Substitutions in a minibinder against a bacterial 2OG-Fe(II) oxygenase

Target, a bacterial 2OG-Fe(II) oxygenase: MSNCSLIKQNGTVFLYPNLFDETEADRLYSELLIDIDWQQEHLKIYGKNVLLPRLTAWYGEKQYTYSGIEMQPRSWTESLLIIKSRIEPLSNTHFNSVLLNLYRDGNDSVSWHSDDEPELGKNPIIGSVSFGATRRFSLKHRYDRNLKRIDVELTHGSFLLMAEETQHYWLHQIPKTKKSTTPRINLTFRMIH

Starting minibinder, 63 residues: VTEEEFKQAKKYAKFLIFNFGDQDASESYDAQILRLAKKLAKAVGDGDSEEFFKIIDDFIASN

In silico complex, binder last:
Amino acid sequence: MSNCSLIKQNGTVFLYPNLFDETEADRLYSELLIDIDWQQEHLKIYGKNVLLPRLTAWYGEKQYTYSGIEMQPRSWTESLLIIKSRIEPLSNTHFNSVLLNLYRDGNDSVSWHSDDEPELGKNPIIGSVSFGATRRFSLKHRYDRNLKRIDVELTHGSFLLMAEETQHYWLHQIPKTKKSTTPRINLTFRMIH
Amino acid sequence: VTEEEFKQAKKYAKFLIFNFGDQDASESYDAQILRLAKKLAKAVGDGDSEEFFKIIDDFIASN
């Protein structure tokens, strides 16, 4: 596939807007809503439990602590294996974990961050698959404030791939929106070392 | 405050910003982390768990 990176320096970000066609995306979305063990988790900060503002689920092969939450992985489902097998060739890597996030409406969001946990290695390859409502995805350079923000739409059945040094130099977020939105599922595939 | 305590405070600040941060803040990402981490680290150094929890609650409520 001929695809150009959304960022011109300090990393690589590719978007495949129709990796899953509408029929397959609808089926996978419905299956994931039903089959995934959605939980509202707490972030533990020195004995204080803070309720996360979204539903999550963890699947994969390795136990992992993320955002102060100890995650016990559940085994891959058939739907997750279909998605994983579709994206791995495009990513030139193996993924051993997926974090699922359910954004229930426009108020569910994530603020500016990078995926820089040590367990991901130096230059992690991050595969992000979206189903359901379209949400804006924003990238900004962490250090060079003269570089313009990049906004893209993460549509139903889309795949976004972040690679190389992206997590060292770029921040990303899913901004809140005042628009009435239906739910969105995000699957973030990673290799945990 | 030790180096290790400050490193941990920065990690907590990143988690709070990730989940609850102000998406329209004019302050840079690194400056936001540093400012919040300094508040958290000070409360830890003072042994003031009530202030520590208040810093977190205020951050969540304000965003």
């Amino acid at each position: 596939m001929s695809n150009c990176s959304l960022i011109k320096q300090n990393g690589t970000v590719f978007l495949y807007p129709n990796l899953f066609d509408e029929t397959e995306a609808d089926r996978l979305y419905s299956e994931l809503l039903i089959d995934i063990d959605w939980q509202q988790e707490h972030l533990k900060i020195y004995g204080k439990n803070v309720l996360l503002p979204r539903l999550t689920a963890w699947y994969g092969e390795k136990q992992y602590t993320y955002s102060g939450i100890e995650m016990q992985p559940r085994s891959w489902t058939e739907s997750l294996l279909i998605i994983k097998s579709r994206i791995e060739p495009l990513s030139n890597t193996h993924f051993n974990s997926v974090l699922l996030n359910l954004y229930r409406d426009g108020n569910d969001s994530v603020s500016w961050h990078s995926d820089d946990e040590p367990e991901l290695g130096k230059n992690p390859i991050i595969g992000s698959v979206s189903f359901g409502a379209t949400r804006r995805f924003s990238l900004k350079h962490r250090y060079d404030r003269n570089l313009k923000r990049i906004d893209v739409e993460l549509t139903h059945g889309s795949f976004l791939l972040m690679a190389e040094e992206t997590q060292h130099y770029w921040l990303h977020q899913i901004p809140k929106t005042k628009k009435s939105t239906t739910p969105r599922i995000n699957l973030t595939f990673r290799m945990i070392h | 405050v030790t180096e290790e305590e400050f490193k941990q405070a920065k990690k907590y600040a990143k988690f709070l910003i990730f989940n609850f941060g102000d998406q329209d803040a004019s302050e840079s990402y690194d400056a936001q982390i540093l400012r919040l981490a300094k508040k958290l680290a000070k409360a830890v150094g003072d042994g003031d768990s009530e202030e520590f929890f208040k810093i977190i609650d205020d951050f969540i409520a304000s965003n």

On one side of the site, target Leu43, Ile45, Tyr46 and Val50 form a hydrophobic patch facing the binder's first and third helices. On the other, the end of the first helix and the following loop meet a more polar surface, including the target stretch from Ser109 to His113, with Arg142 and Arg145 nearby. None of these binders has been made or tested, so all structures and binding effects are predictions. Each trial modifies the working design, the best sequence so far, and is compared with it.

Trial 1 makes G21N in the binder loop, where the glycine backbone hydrogen-bonds to target Ser111. The substitution is predicted to diminish binding. Asn21 keeps that bond, but binder Gln23 loses contact with target Ser109 and Ser111, suggesting that a side chain here disturbs the loop.

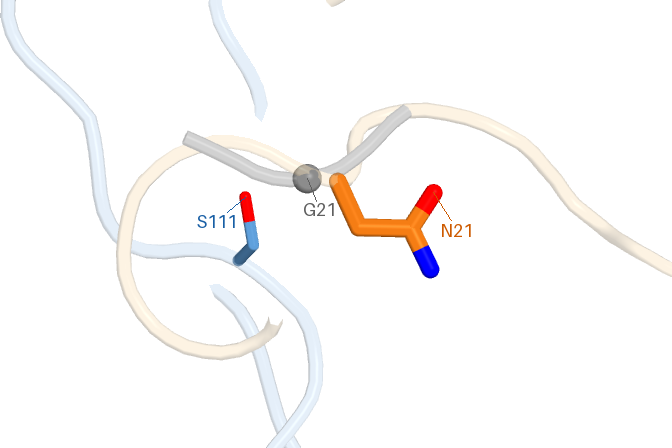
G21N beside target Ser111, with the old side chain in gray, the new one in orange and target residues in blue. Here and below, any dashes link polar atoms that lie close in one sampled model; the text follows the consensus of the predictions, so the two can differ.

Trial 2 introduces N63H at the binder's C-terminus, which only grazes target Lys176. The variant underperforms in silico. Histidine makes the same marginal contact, leaving the result unexplained.

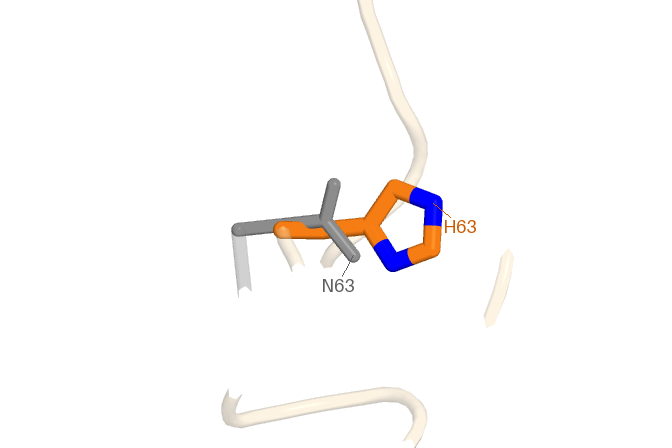
N63H, with no target residue close enough to be drawn.

In trial 3, D30S replaces a second-helix aspartate that forms a salt bridge with target Arg142. The predicted effect is negative. Ser30 has no stable partner, and binder Tyr29 also loses contact with Arg142. The short, neutral serine probably cannot replace the charge pairing.

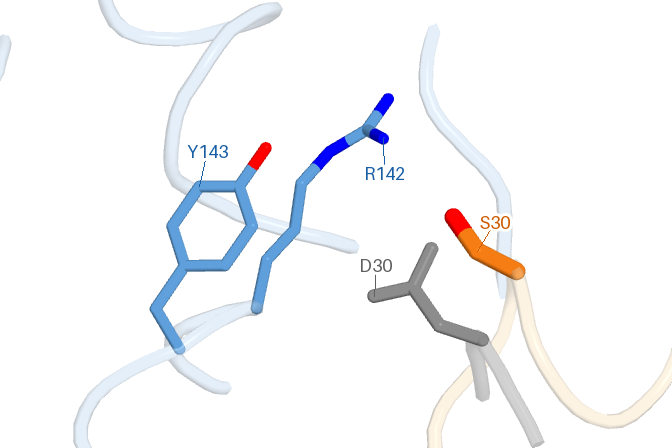
D30S with target Arg142 and Tyr143.

Trial 4 combines G21Y, at the glycine bonded to target Ser111, with I56N, at a third-helix isoleucine resting against target Ile45 and Lys48. The pair is predicted to diminish binding sharply. No reliable binding arrangement emerges. Crowding in the loop or polarity at a hydrophobic contact could each be responsible.

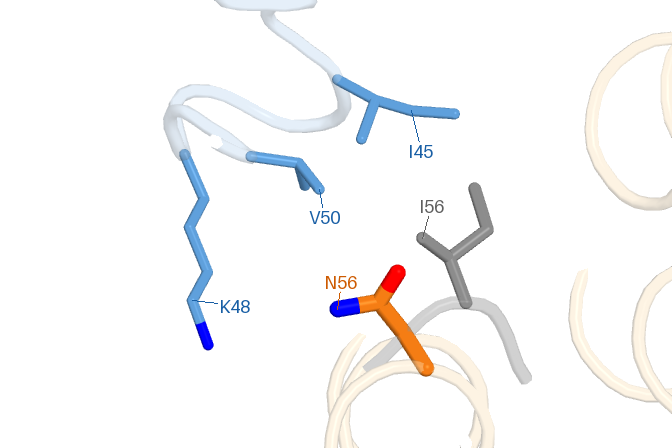
I56N with target Ile45, Lys48 and Val50.

Trial 5 pairs V44W with I56Y. Binder Val44, in the second helix, touches target Tyr46, while Ile56 meets target Ile45 and Lys48. This combination underperforms in silico. Trp44 stays against Tyr46, but Tyr56 shifts to target Val50, and binder Tyr12, Leu16 and Phe20 lose contacts with the patch. The added bulk may disturb how the helices sit.

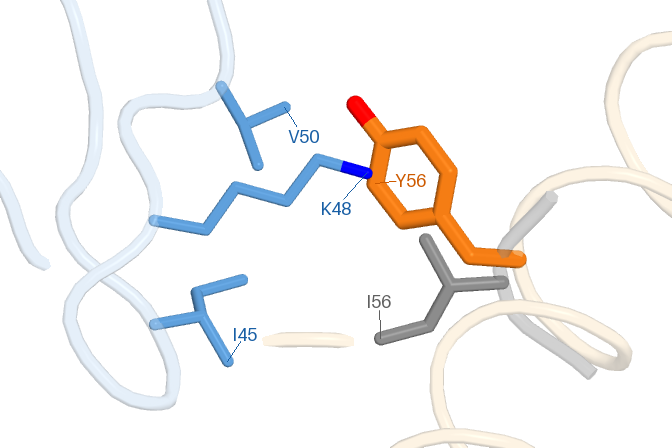
I56Y with target Ile45, Lys48 and Val50.

Trial 6 makes Q23M in the loop. Binder Gln23 lies against target Ser111, Gln173 and Pro175, hydrogen-bonds to Ser109 and the Lys176 backbone, and bonds to Trp112 through its own backbone. The predicted effect is strongly negative. The binder can no longer be placed with confidence, probably because methionine, though similar in size, lacks the amide's hydrogen-bonding groups.

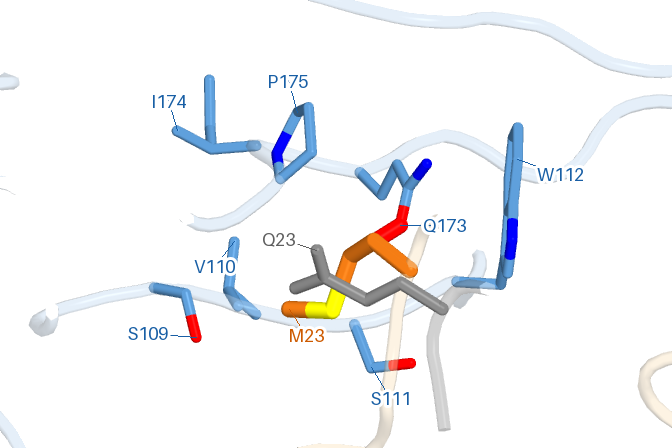
Q23M among target Ser109, Ser111, Trp112, Gln173 and Pro175.

Trial 7 combines A9L and V44L. Binder Ala9, in the first helix, has no consistent target contact, and Val44 touches target Tyr46. The pair is predicted to boost binding, and both substitutions enter the working design. Leu44 rests against Tyr46 and Leu9 brushes it. Binder Tyr12, Phe15 and Phe53 gain contacts with the patch, although Leu16 and Gln23 lose some of theirs. Fuller hydrophobic cover around Tyr46 is a plausible cause, but neither leucine can be credited alone.

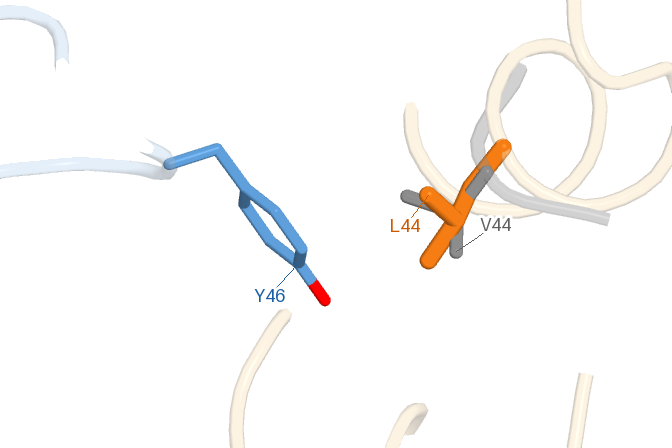
V44L beside target Tyr46, with the old binder laid onto the new pose.

Trial 8 introduces F20I and E27D. Binder Phe20 ends the first helix against target Val50 and Pro53, and Glu27 in the loop skims target Arg145. The variant underperforms badly in silico. With no dependable model of the complex, the cause is uncertain, though a beta-branched isoleucine may fit poorly where a flat ring sat.

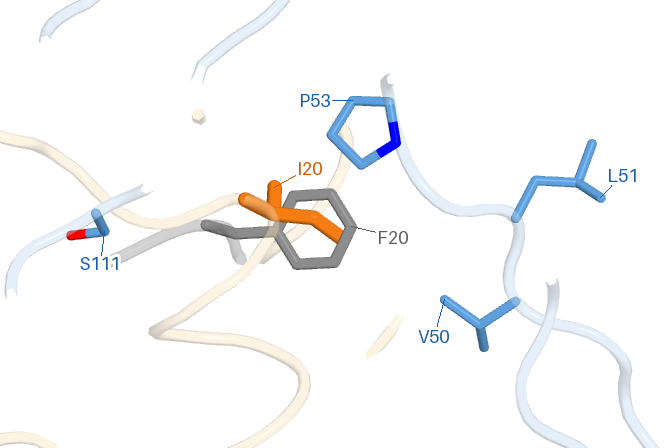
F20I with target Val50, Leu51, Pro53 and Ser111.

Trial 9 makes F20H alone, changing the same ring beside target Val50 and Pro53. The predicted effect is positive, and His20 is carried forward. It gives up Val50, keeps Pro53 and hydrogen-bonds to the backbone of target Leu51, while binder Gln23 regains its bond to target Ser109. Histidine likely suits this strand edge by offering a polar group on a flat ring.

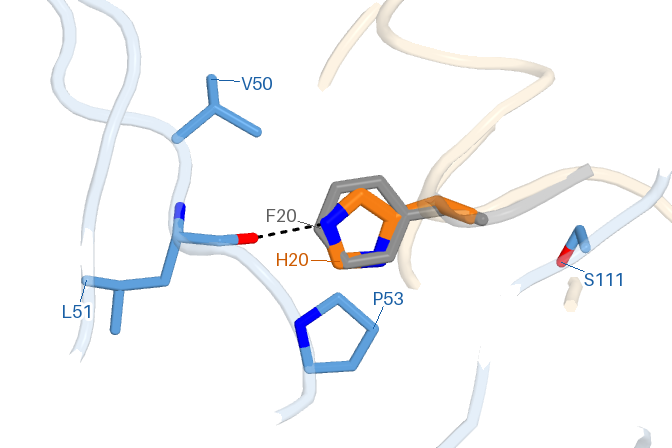
F20H with target Val50, Leu51, Pro53 and Ser111.

In trial 10, S26L replaces a loop serine that lightly contacts target Arg145 in the working design. It is predicted to diminish binding greatly. Leucine adds no firmer contact, binder Asn19 parts from target Leu52, and binder Gln23 loses contacts with target Ser109 and Ser111. A larger, nonpolar residue may displace the loop.

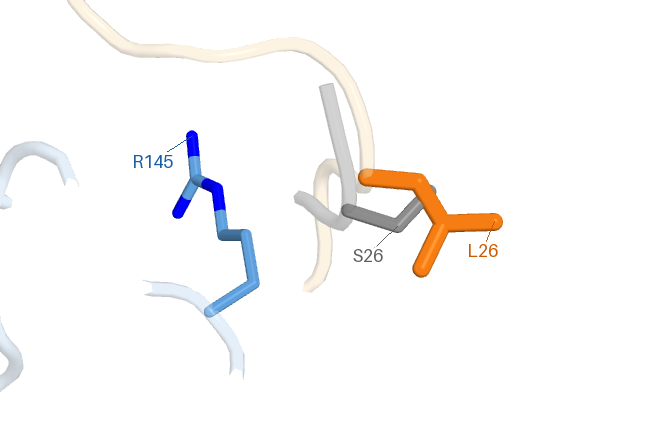
S26L beside target Arg145.

Trial 11 makes F53V in the third helix, where the phenylalanine lies against target Tyr46 and Lys48. The variant outperforms the working design in silico and replaces it. Val53 scarcely reaches Lys48, but binder Leu16 gains contact with target Val50. Removing the ring may let neighboring residues settle better, although the contacts offer only a partial explanation.

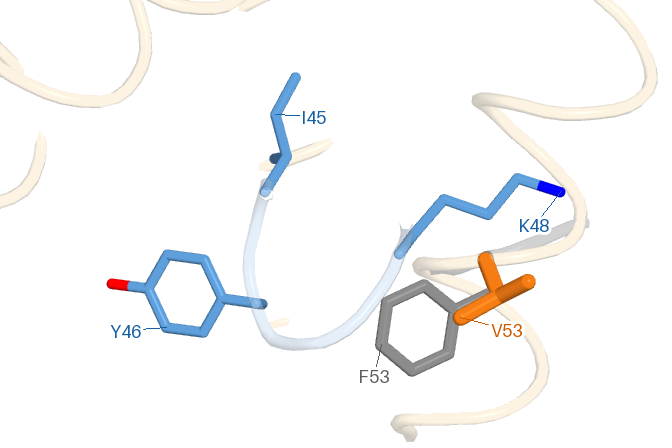
F53V with target Ile45, Tyr46 and Lys48.

Trial 12 pairs H20F with S28D. Binder His20 bonds to the target Leu51 backbone and touches Pro53, while Ser28 in the loop grazes target Arg145. The predicted effect is negative. Phe20 recovers target Val50 but loses the hydrogen bond, and Asp28 only brushes target Arg142 and Arg145. This agrees with trial 9 in suggesting that the bond matters, though S28D may contribute.

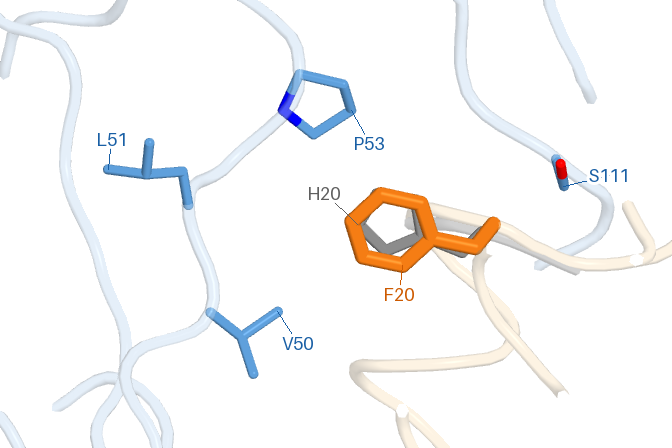
H20F with target Val50, Leu51, Pro53 and Ser111.

Trial 13 makes G21H at the loop glycine whose backbone bonds to target Ser111. It underperforms in silico by a wide margin, and the binder's placement becomes uncertain. Together with the asparagine and tyrosine variants, this suggests that the turn has little spare room or needs glycine's backbone flexibility.

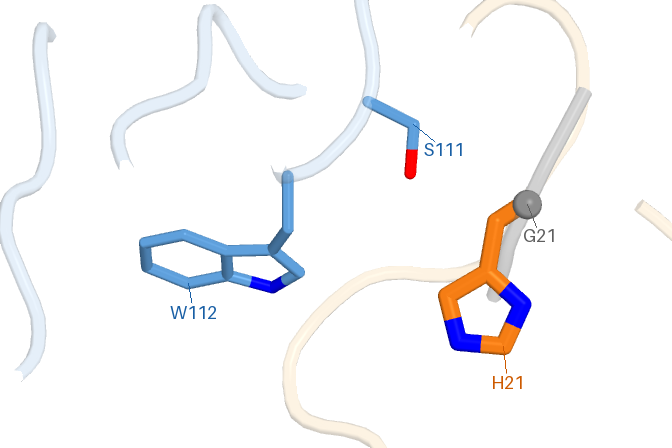
G21H with target Ser111 and Trp112.

Trial 14 applies S26L to the current working design, in which the Ser26 backbone hydrogen-bonds to target Arg145. The predicted effect is again strongly negative. That bond disappears, as do bonds from binder Gln23 to target Ser111 and Gln173, supporting the idea that leucine shifts the loop.

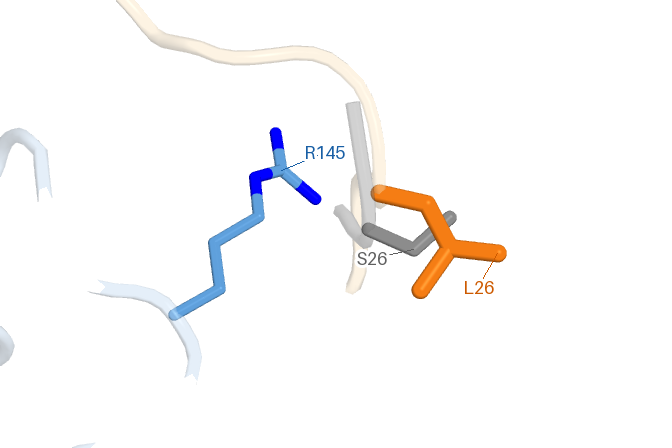
S26L next to target Arg145.

Trial 15 makes I56Y by itself, replacing the isoleucine against target Ile45 and Lys48. The substitution is predicted to diminish binding markedly. Tyr56 keeps Lys48 but trades Ile45 for target Val50, and binder Leu16 loses both Ile45 and Val50. The ring is probably too bulky to let the helices sit closely on the patch.

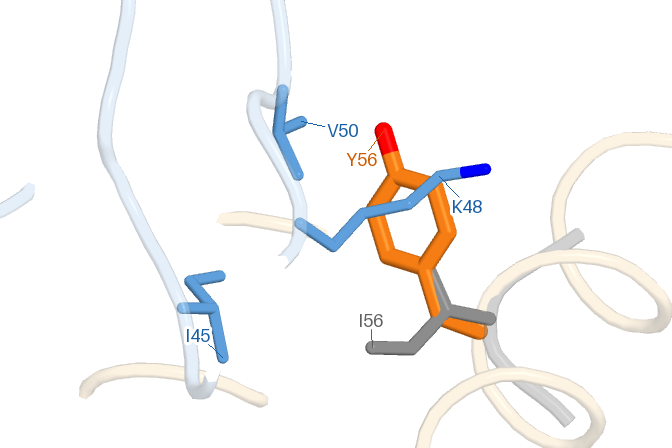
I56Y beside target Ile45, Lys48 and Val50.

Trial 16 combines F52L and I60L in the third helix. Binder Phe52 touches target Ile45 and Tyr46, and Ile60 touches target Val50. The pair underperforms heavily in silico. Leu52 retains only Tyr46, Leu60 makes glancing contact with target Lys48 and Val50, and the binder loop loses backbone bonds to target Lys140 and Gln173. Looser packing at the patch may carry through to the loop.

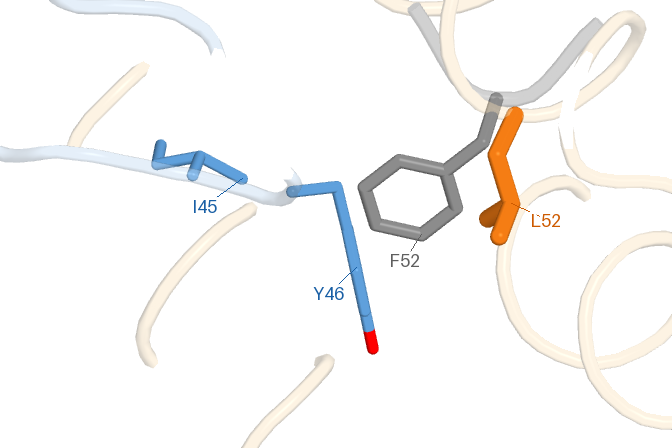
F52L with target Ile45 and Tyr46.

Trial 17 combines F18K and F52L. Binder Phe18, in the first helix, rests against target Val110 and His113 and shares a backbone hydrogen bond with Ser111, while Phe52 meets target Ile45 and Tyr46. The pair is predicted to boost binding, and both substitutions are kept. Lys18 preserves the phenylalanine's contacts despite lying near the like charge of target Arg54. Leu52 again retains only Tyr46, which binder Leu9 now meets more fully, and some contacts elsewhere are lost. These changes do not clearly explain the gain. Comparison with trial 16 suggests that F18K helps, I60L hurts, or both, but none of the three substitutions is isolated.

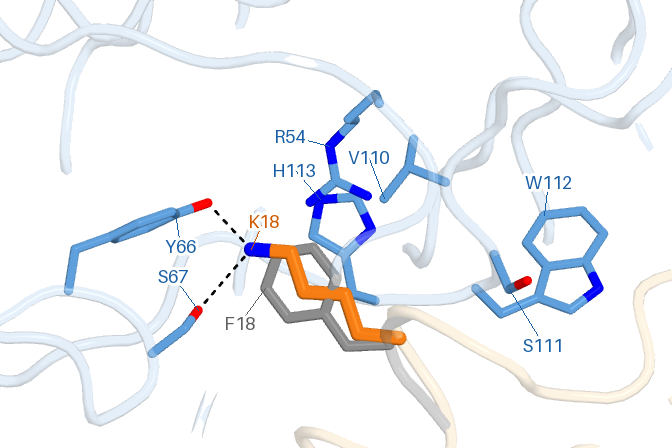
F18K among target Arg54, Val110, Ser111, His113 and their neighbors.

Trial 18 introduces A25S and S26D in the loop. Binder Ala25 skims target Lys140, and the Ser26 backbone bonds to target Arg145. Predicted binding is essentially unchanged, so the working design stands. Ser25 lightly contacts target Lys140 and Arg149. Asp26 keeps the backbone bond without forming a salt bridge, which may be why the added charge brings no evident benefit.

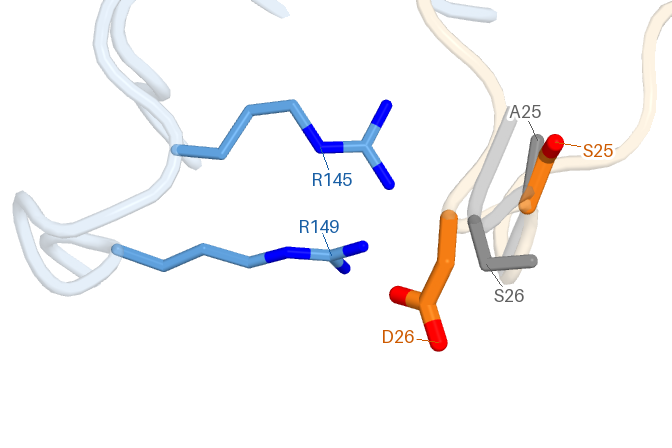
S26D and A25S with target Arg145 and Arg149.

The best design overall comes from trial 17 and carries A9L, F18K, F20H, V44L, F52L and F53V. It far outperforms the starting design in silico, and its interface is predicted with confidence.

Final design: VTEEEFKQLKKYAKFLIKNHGDQDASESYDAQILRLAKKLAKALGDGDSEELVKIIDDFIASN

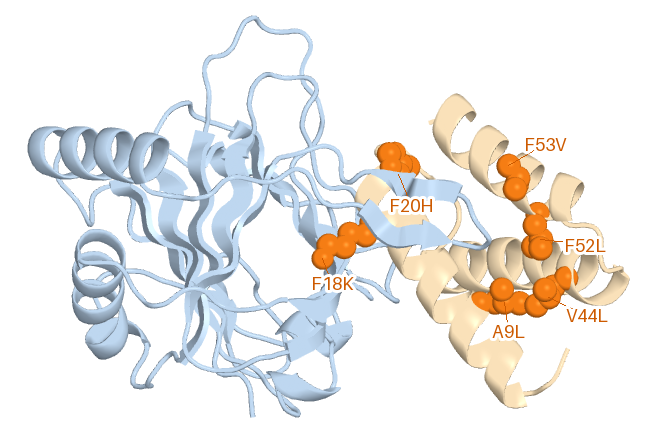
The whole final complex, with the target in pale blue, the binder in pale orange and side chains that differ from the start as orange spheres.

Against this target, the predictions favor a closely fitted hydrophobic face beside a hydrogen-bonding loop. Binder Tyr12, Phe15 and Leu16 cover the patch formed by target Leu43, Ile45, Tyr46 and Val50. Around them, medium-sized aliphatic side chains fare best: leucines at binder positions 9, 44 and 52 around target Tyr46, valine at 53, and isoleucines at 56 and 60. The evidence for the leucines and for position 60 comes only from paired substitutions.

On the polar side, the predictions favor histidine at binder position 20 to bond with the target Leu51 backbone, glycine at 21, glutamine at 23, a small polar residue at 26, and aspartate at 30 opposite target Arg142. Position 18 accommodates lysine while keeping its backbone bond to target Ser111. Binder Lys14, Asn19 and Asp57 pair with target Asp116, Arg54 and Lys48 respectively in the model, though no trial varies them. The changes to avoid, on this computed evidence, are adding a side chain at 21, removing the amide at 23 or the charge at 30, and placing leucine at 26, tyrosine at 56 or histidine at 63.